A minibinder against beta-lactamase from Dissulfuribacter thermophilus

The surface covered by this 71-residue minibinder was a largely helical face of a Dissulfuribacter thermophilus beta-lactamase, rich in aromatic side chains and flanked by charged ones. All structures and outcomes described here are model predictions, not experimental results.

Target, possibly one domain of the protein: MFGLGVSQDYAKAAYWYQKAAEKEDPDAMYYLAFMYHLGHGVSQDYAKAFYWYQKAAEKGEPKAMNSLGSMYKLGHGVSQDYAKAVYWYRKAAELGDSWAMYHLGQMYENGQGVPQSYEKAVYWYRKAAELGNKTAKAKLQRDKKKY

Starting binder: MSEEEKERALLRIITQKLELEAFMFNFVDEDDLDLDDDDDDDDDDYAEQYAEYRAKMRILEEMRRRIMRRQ

Here is the predicted structure of the unmutated complex.
Amino acid sequence: MFGLGVSQDYAKAAYWYQKAAEKEDPDAMYYLAFMYHLGHGVSQDYAKAFYWYQKAAEKGEPKAMNSLGSMYKLGHGVSQDYAKAVYWYRKAAELGDSWAMYHLGQMYENGQGVPQSYEKAVYWYRKAAELGNKTAKAKLQRDKKKY
Amino acid sequence: MSEEEKERALLRIITQKLELEAFMFNFVDEDDLDLDDDDDDDDDDYAEQYAEYRAKMRILEEMRRRIMRRQ
């Protein structure tokens, strides 16, 4: 029923990020896109989220590339396309985004957009874990226990 | 604290809240939910991460309230 206690400050932040994004600040583009993605401070709008993620990704922001990967994987604001999801996750992973490395590992594990390969999945999970991604670390630990 | 300094401090706090939300979004991505598996470790890890997220959000909200009360 209520988004109590936070919407006014998020609305002010969305306004600020809009202004900074129009001045081509890639971090602001990313946060504005994320706010549209979740409907924080603005009404949820996947098309605007995709637009601003794309602008941020064109500026080299790896978090936006990771989010574009997820939008293609889930079909949010665009038609689902695993090959494009892999493309964007790989770009973000090559720039050191540990969540993109984790997601790329999952794409290899499940054979989504790439041929299934547990070896390549483990490779990317290890790279994410090396950068401090605790989810990837836990994934590797669970797989060892089951083996 | 000037109004400009207040505004910058509030925007930093909101940015940190958004980073926490982005972390949880990546952690519980709709296609990454293996909560239906027999792997109970996933459920425990989620609960721990969610509790930490809520504690951090509570701290950030208290910081925001203190800034808003300053004249």
């Amino acid at each position: 029923m209520f988004g109590l206690g936070v919407s006014q400050d998020y609305a002010k932040a969305a306004y600020w990020y809009q202004k900074a994004a129009e001045k081509e600040d890639p971090d602001a583009m990313y946060y504005l896109a994320f706010m549209y993605h979740l409907g924080h401070g603005v009404s949820q709008d996947y098309a605007k989220a995709f637009y601003w993620y794309q602008k941020a990704a064109e500026k080299g922001e790896p978090k936006a590339m990771n989010s574009l990967g997820s939008m293609y994987k889930l079909g949010h604001g665009v038609s689902q396309d695993y090959a494009k999801a892999v493309y964007w996750y790989r770009k973000a992973a090559e720039l050191g985004d540990s969540w993109a490395m984790y997601h790329l590992g999952q794409m290899y594990e499940n054979g989504q957009g790439v041929p299934q390969s547990y070896e390549k999945a483990v490779y990317w999970y290890r790279k994410a874990a090396e950068l401090g991604n605790k989810t990837a670390k836990a994934k590797l630990q669970r797989d060892k226990k089951k083996y | 604290m000037s109004e400009e300094e207040k505004e910058r401090a509030l925007l930093r706090i909101i940015t940190q809240k958004l980073e926490l939300e982005a972390f949880m979004f990546n952690f519980v991505d709709e296609d990454d939910l293996d909560l239906d598996d027999d792997d109970d470790d996933d459920d425990d890890d989620y609960a721990e991460q969610y509790a930490e997220y809520r504690a951090k959000m509570r701290i950030l909200e208290e910081m925001r309230r203190r800034i808003m009360r300053r004249q």

The binder's first helix ran from target A13 and Y17, across Y31 and F34, to W99. An acidic binder loop lay by target R142 and K146, and the second helix reached target D9. Each mutant was built on the working design, the best so far, and compared with it.

1. T15Y and E30W came together in the first helix. Binder T15 had hydrogen-bonded to target Y17 and rested against Y31, while E30 had no lasting contact. The mutant's predicted affinity came out behind the starting design's. Binder Y15 still touched target Y31 but lost the hydrogen bond, and W30 reached target L74. The missing bond or the added bulk may have been responsible, but neither mutation was isolated.

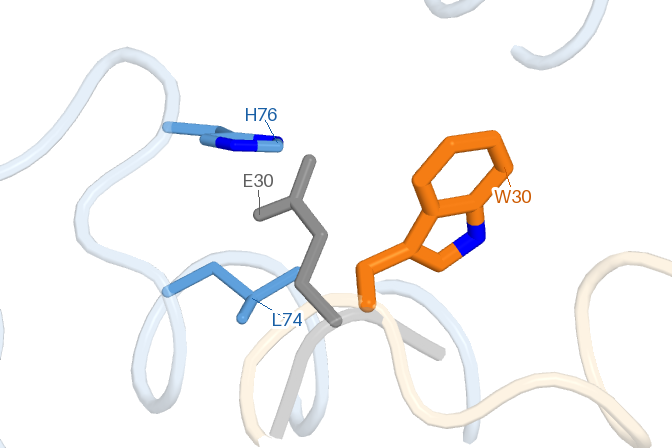
E30W near target L74 and H76, with the old side chain gray, the new one orange and target residues blue. Here and below, any dashes link polar atoms that lie close in one sampled model; the discussion ignores those that don't recur across predictions.

2. D32E lengthened a first-helix side chain that had hydrogen-bonded to target Q106. The predicted outcome was essentially no change in affinity. The glutamate paired with target K73 instead, and binder D41 lost its salt bridge to target K145, so gains and losses may have cancelled.

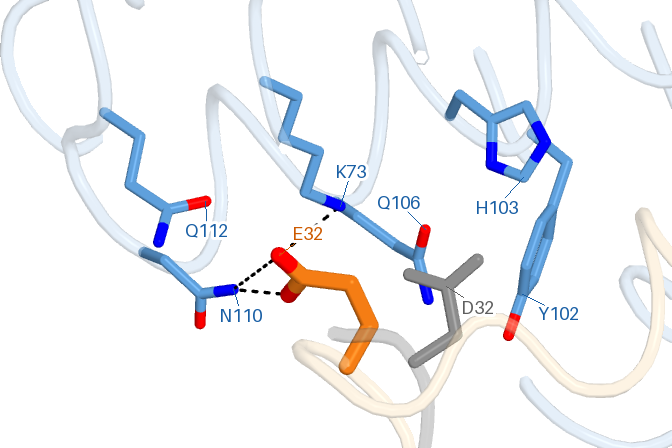
D32E with target K73, Y102, H103, Q106, N110 and Q112.

3. E21K was combined with D32G. Binder E21, in the first helix, had hydrogen-bonded to target Y10 and H40 and packed against F34 and H40; D32 had bonded to target Q106. The mutant was predicted to bind much like the working design. The lysine kept the packing without the hydrogen bonds, and the glycine made no lasting contact. Binder D41 lost target K145, and binder D42 lost target R142. Apparently these polar contacts were dispensable, unless the mutations offset each other.

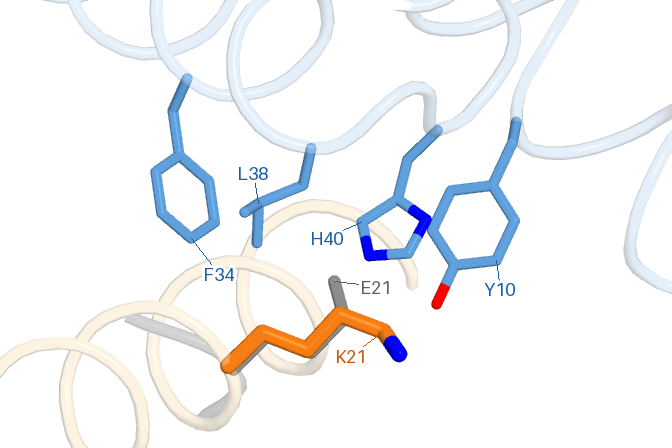
E21K among target Y10, F34, L38 and H40.

4. D39E altered a loop residue that had lain against target R142 and K146. For predicted binding, it was neutral. The glutamate held neither partner, and binder D41's bridge to target K145 disappeared, suggesting that this stretch of loop contributed little.

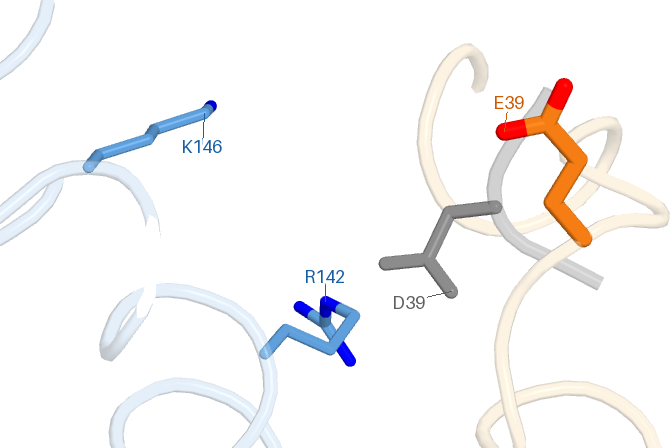
D39E with target R142 and K146.

5. D31E extended a first-helix aspartate that had formed a salt bridge with target K73. It left the modelled binder no more or less sticky. The glutamate found no regular partner, so the bridge was probably worth little, as is common where water competes for charges.

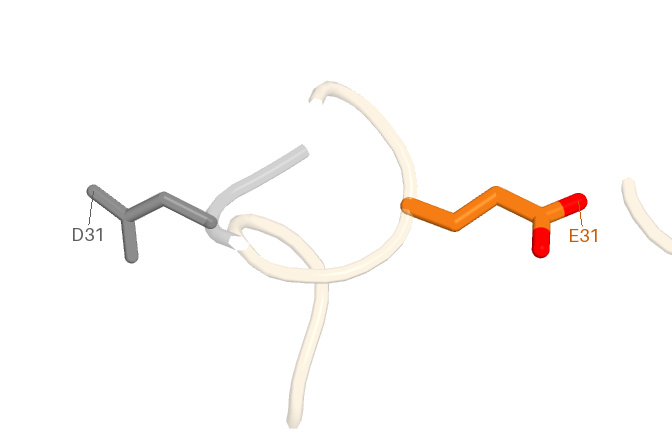
D31E, with the old binder superposed on the new pose and no target residue near enough to draw.

6. R64E reversed a second-helix charge that had paired with target D9. It made no real difference to predicted complex formation. The glutamate sat near the like charge of D9, and the contacts did not explain why this went unpenalized.

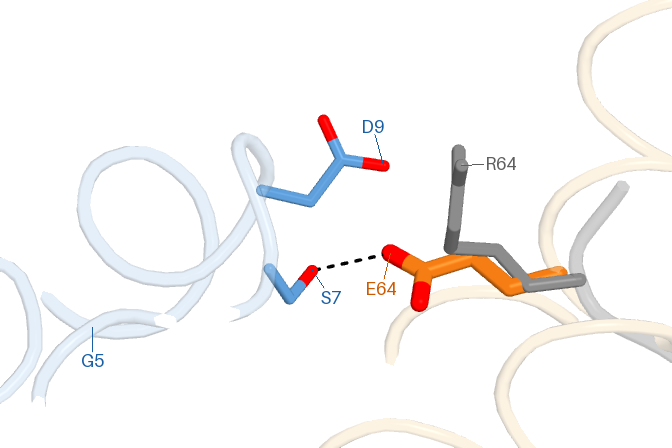
R64E with target G5, S7 and D9.

7. I14W enlarged a first-helix residue that had nestled against target D9, Y10 and A13. Its computed affinity fell behind the working design's. The tryptophan touched target D9, K12 and A13 but not Y10, and binder L11 lost target A13. The indole was probably too large to sit where isoleucine had, and disturbed the neighboring packing.

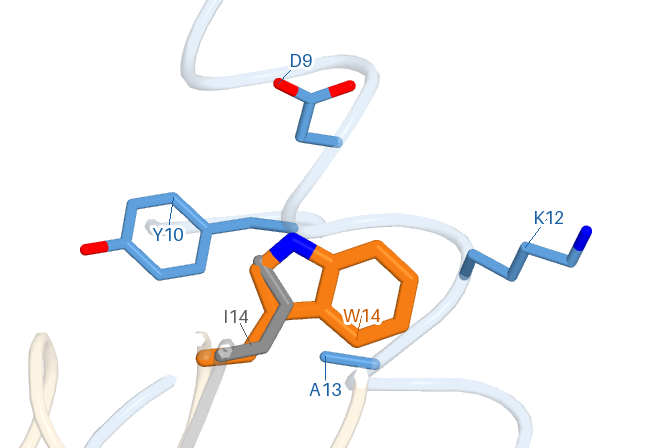
I14W among target D9, Y10, K12 and A13.

8. F23E put a charge in the first helix where phenylalanine had leaned on target W99. The prediction was a gain of affinity, and this became the working design. The glutamate still lay against W99 and now hydrogen-bonded to it. Its methylenes could cover the ring while its carboxylate accepted a bond from the indole NH, a plausible advantage over purely nonpolar contact.

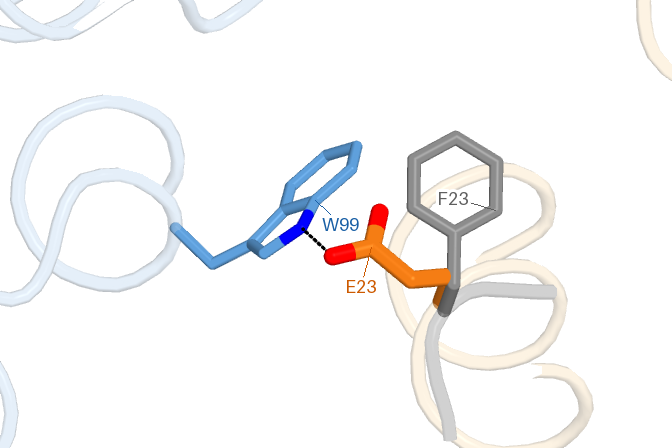
F23E beside target W99.

9. E30A shortened a glutamate that, in the new working design, touched target L74. The mutant was predicted to bind more tightly, and the mutation was kept. The alanine packed against target W99 and Y102, its backbone hydrogen-bonded to target Q106, and binder D29 gained a bond to target S70. A small side chain probably let this end of the helix settle closer.

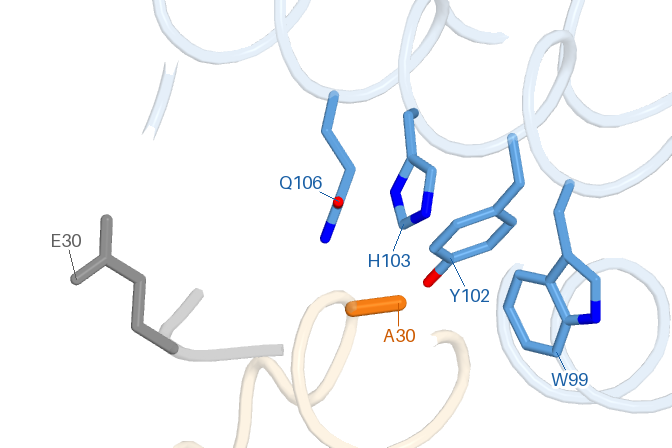
E30A with target W99, Y102, H103 and Q106, the old binder superposed on the new pose.

10. L11F and D29I changed distant parts of the first helix. Binder L11 had touched target A13 and Y17; D29 had hydrogen-bonded to target S70, paired with K73 and lain against H103. For modelled binding, the pair was neutral and was not adopted. The phenylalanine kept leucine's partners, while the isoleucine gave up the polar bonds and packed against target L74 and H103, perhaps an even exchange.

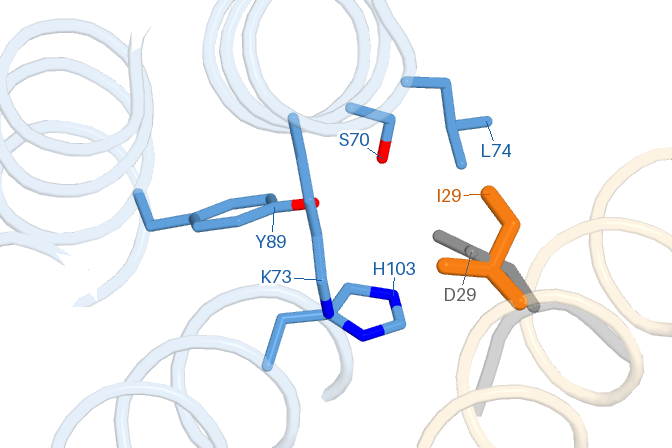
D29I among target S70, K73, L74, Y89 and H103.

11. F27W enlarged a first-helix ring that had rested on target W99 and T135. It made the binder less sticky in the prediction. The tryptophan retained both partners, though binder L18 lost target Y10 some distance away. The larger ring may have nudged the helix, but the local contacts offered no explanation.

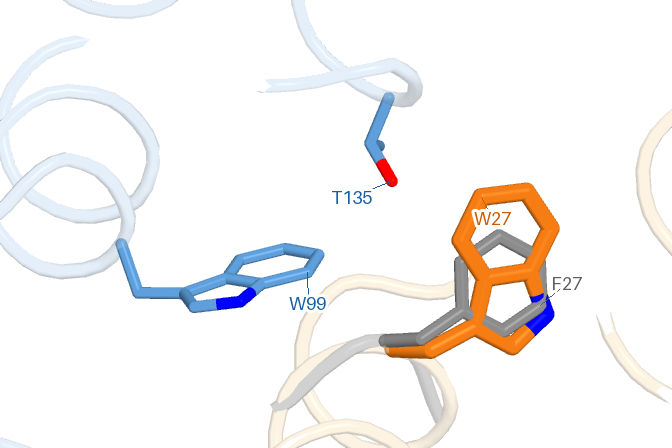
F27W with target W99 and T135.

12. E19D and L33A shortened side chains in the first helix. Binder E19 had packed against and hydrogen-bonded to target Y31, while L33 had no lasting contact. The predicted consequence for complex formation was a gain, and both were carried forward. The aspartate preserved the Y31 contacts, and the alanine's backbone bonded to target N110. Binder L35 also reached target N110 and binder D36 paired with target K146, although binder D29 lost target S70. Removing the leucine may have let the adjoining loop approach, but the credit could not be divided between the mutations.

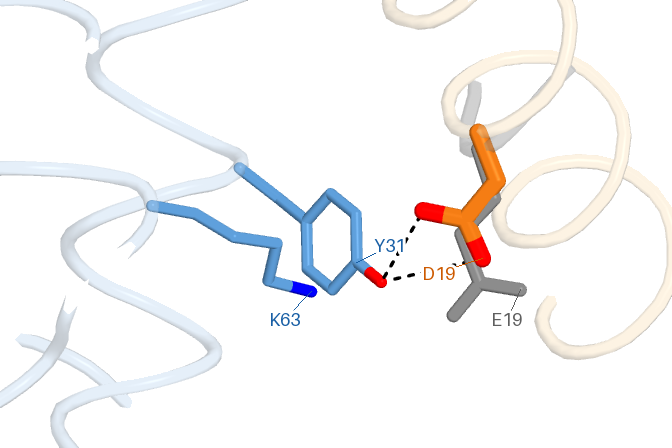
E19D with target Y31 and K63.

13. D29I was now made alone, replacing an aspartate that paired with target K73 and touched H103. Its predicted affinity came out level with the working design's. The isoleucine again packed against target L74 and H103, suggesting that nonpolar contact could substitute for the salt bridge.

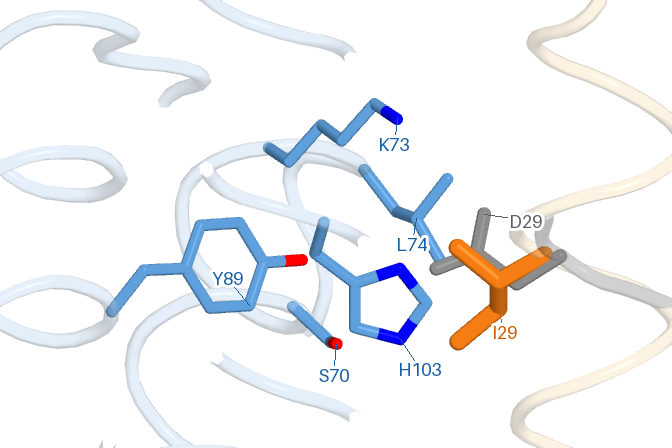
D29I as a single mutation, with target S70, K73, L74, Y89 and H103.

14. E21M replaced the glutamate that hydrogen-bonded to target Y10 and H40 and packed against F34 and H40. The predicted outcome was a large loss of affinity. The methionine touched target F34, L38 and H40, and the pose shifted. Binder L10 gained target D9, but binder A33 and L35 lost target N110, and binder D36 lost target K146. Missing hydrogen bonds alone seemed an insufficient explanation, since lysine had also lacked them in mutant 3, albeit in an earlier background and alongside D32G. Perhaps a charged tip held the helix in position, whereas methionine drew it toward target L38.

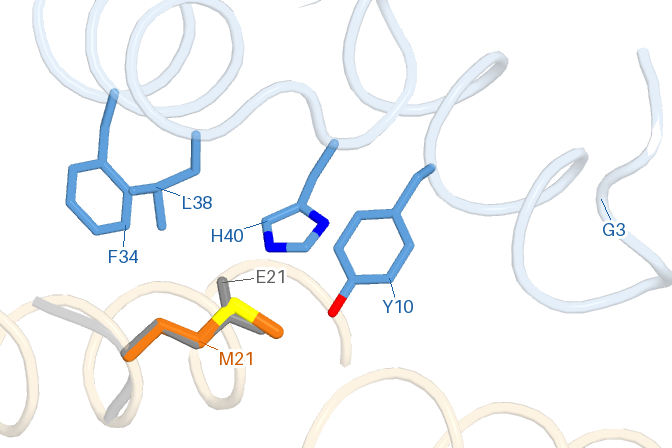
E21M with target G3, Y10, F34, L38 and H40.

15. D36S removed the loop charge that paired with target K146. The mutant was expected to bind about as well as the working design. The serine had no lasting partner, implying that this bridge added little.

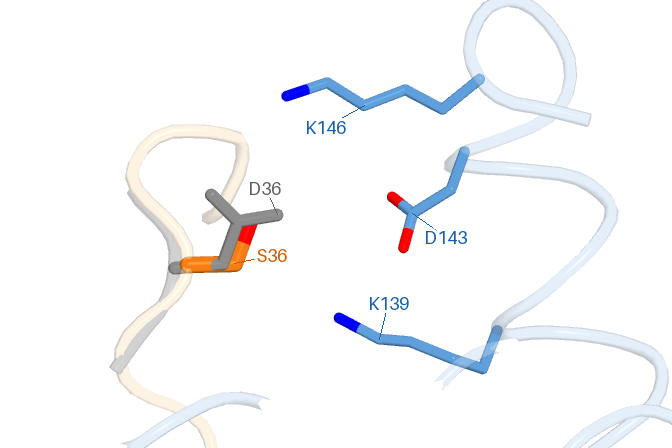
D36S with target K139, D143 and K146.

16. E52Q neutralized a second-helix glutamate that had paired with target K134. For predicted binding, it was neutral. The glutamine lost that contact, while binder E7 gained a salt bridge to target K12, which may have compensated.

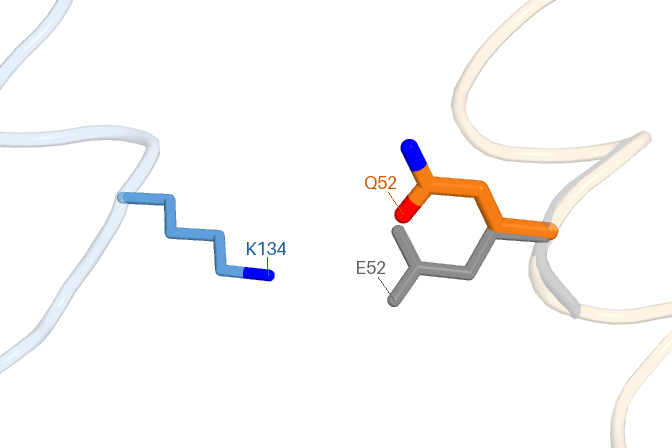
E52Q with target K134.

The best design overall was mutant 12, carrying E19D, F23E, E30A and L33A. It was predicted to bind far better than the start, with a confidently modelled interface.

Final binder: MSEEEKERALLRIITQKLDLEAEMFNFVDADDADLDDDDDDDDDDYAEQYAEYRAKMRILEEMRRRIMRRQ

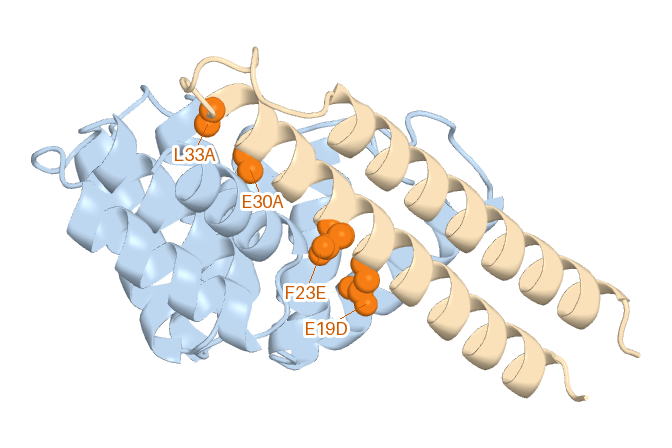
The final complex, with the target pale blue, the binder pale orange and side chains that differ from the start as orange spheres.

The predictions favored an interface carried by the binder's first helix. Binder L11, I14, L18, A22 and F25 covered the target from A13 and Y17 to F34 and L38, while binder T15, D19 and N26 hydrogen-bonded to target Y17, Y31 and N66/H103, respectively. Of these, L18, A22, F25 and N26 were never varied, so their importance was inferred from structure alone.

Near target W99, the predictions favored glutamate at binder position 23, phenylalanine at 27 and alanine at 30. Alanine at 33, introduced with aspartate at 19, accompanied a backbone bond to target N110. Position 21 suited a charged side chain, while 29 accepted aspartate or isoleucine. The changes to avoid were methionine at 21, tryptophan at 14 or 27, and tyrosine at 15 combined with tryptophan at 30. The salt bridges from binder positions 31, 36, 52 and 64 could each be lost with little predicted effect, so close fit along the first helix appeared to matter more than charge pairing around it.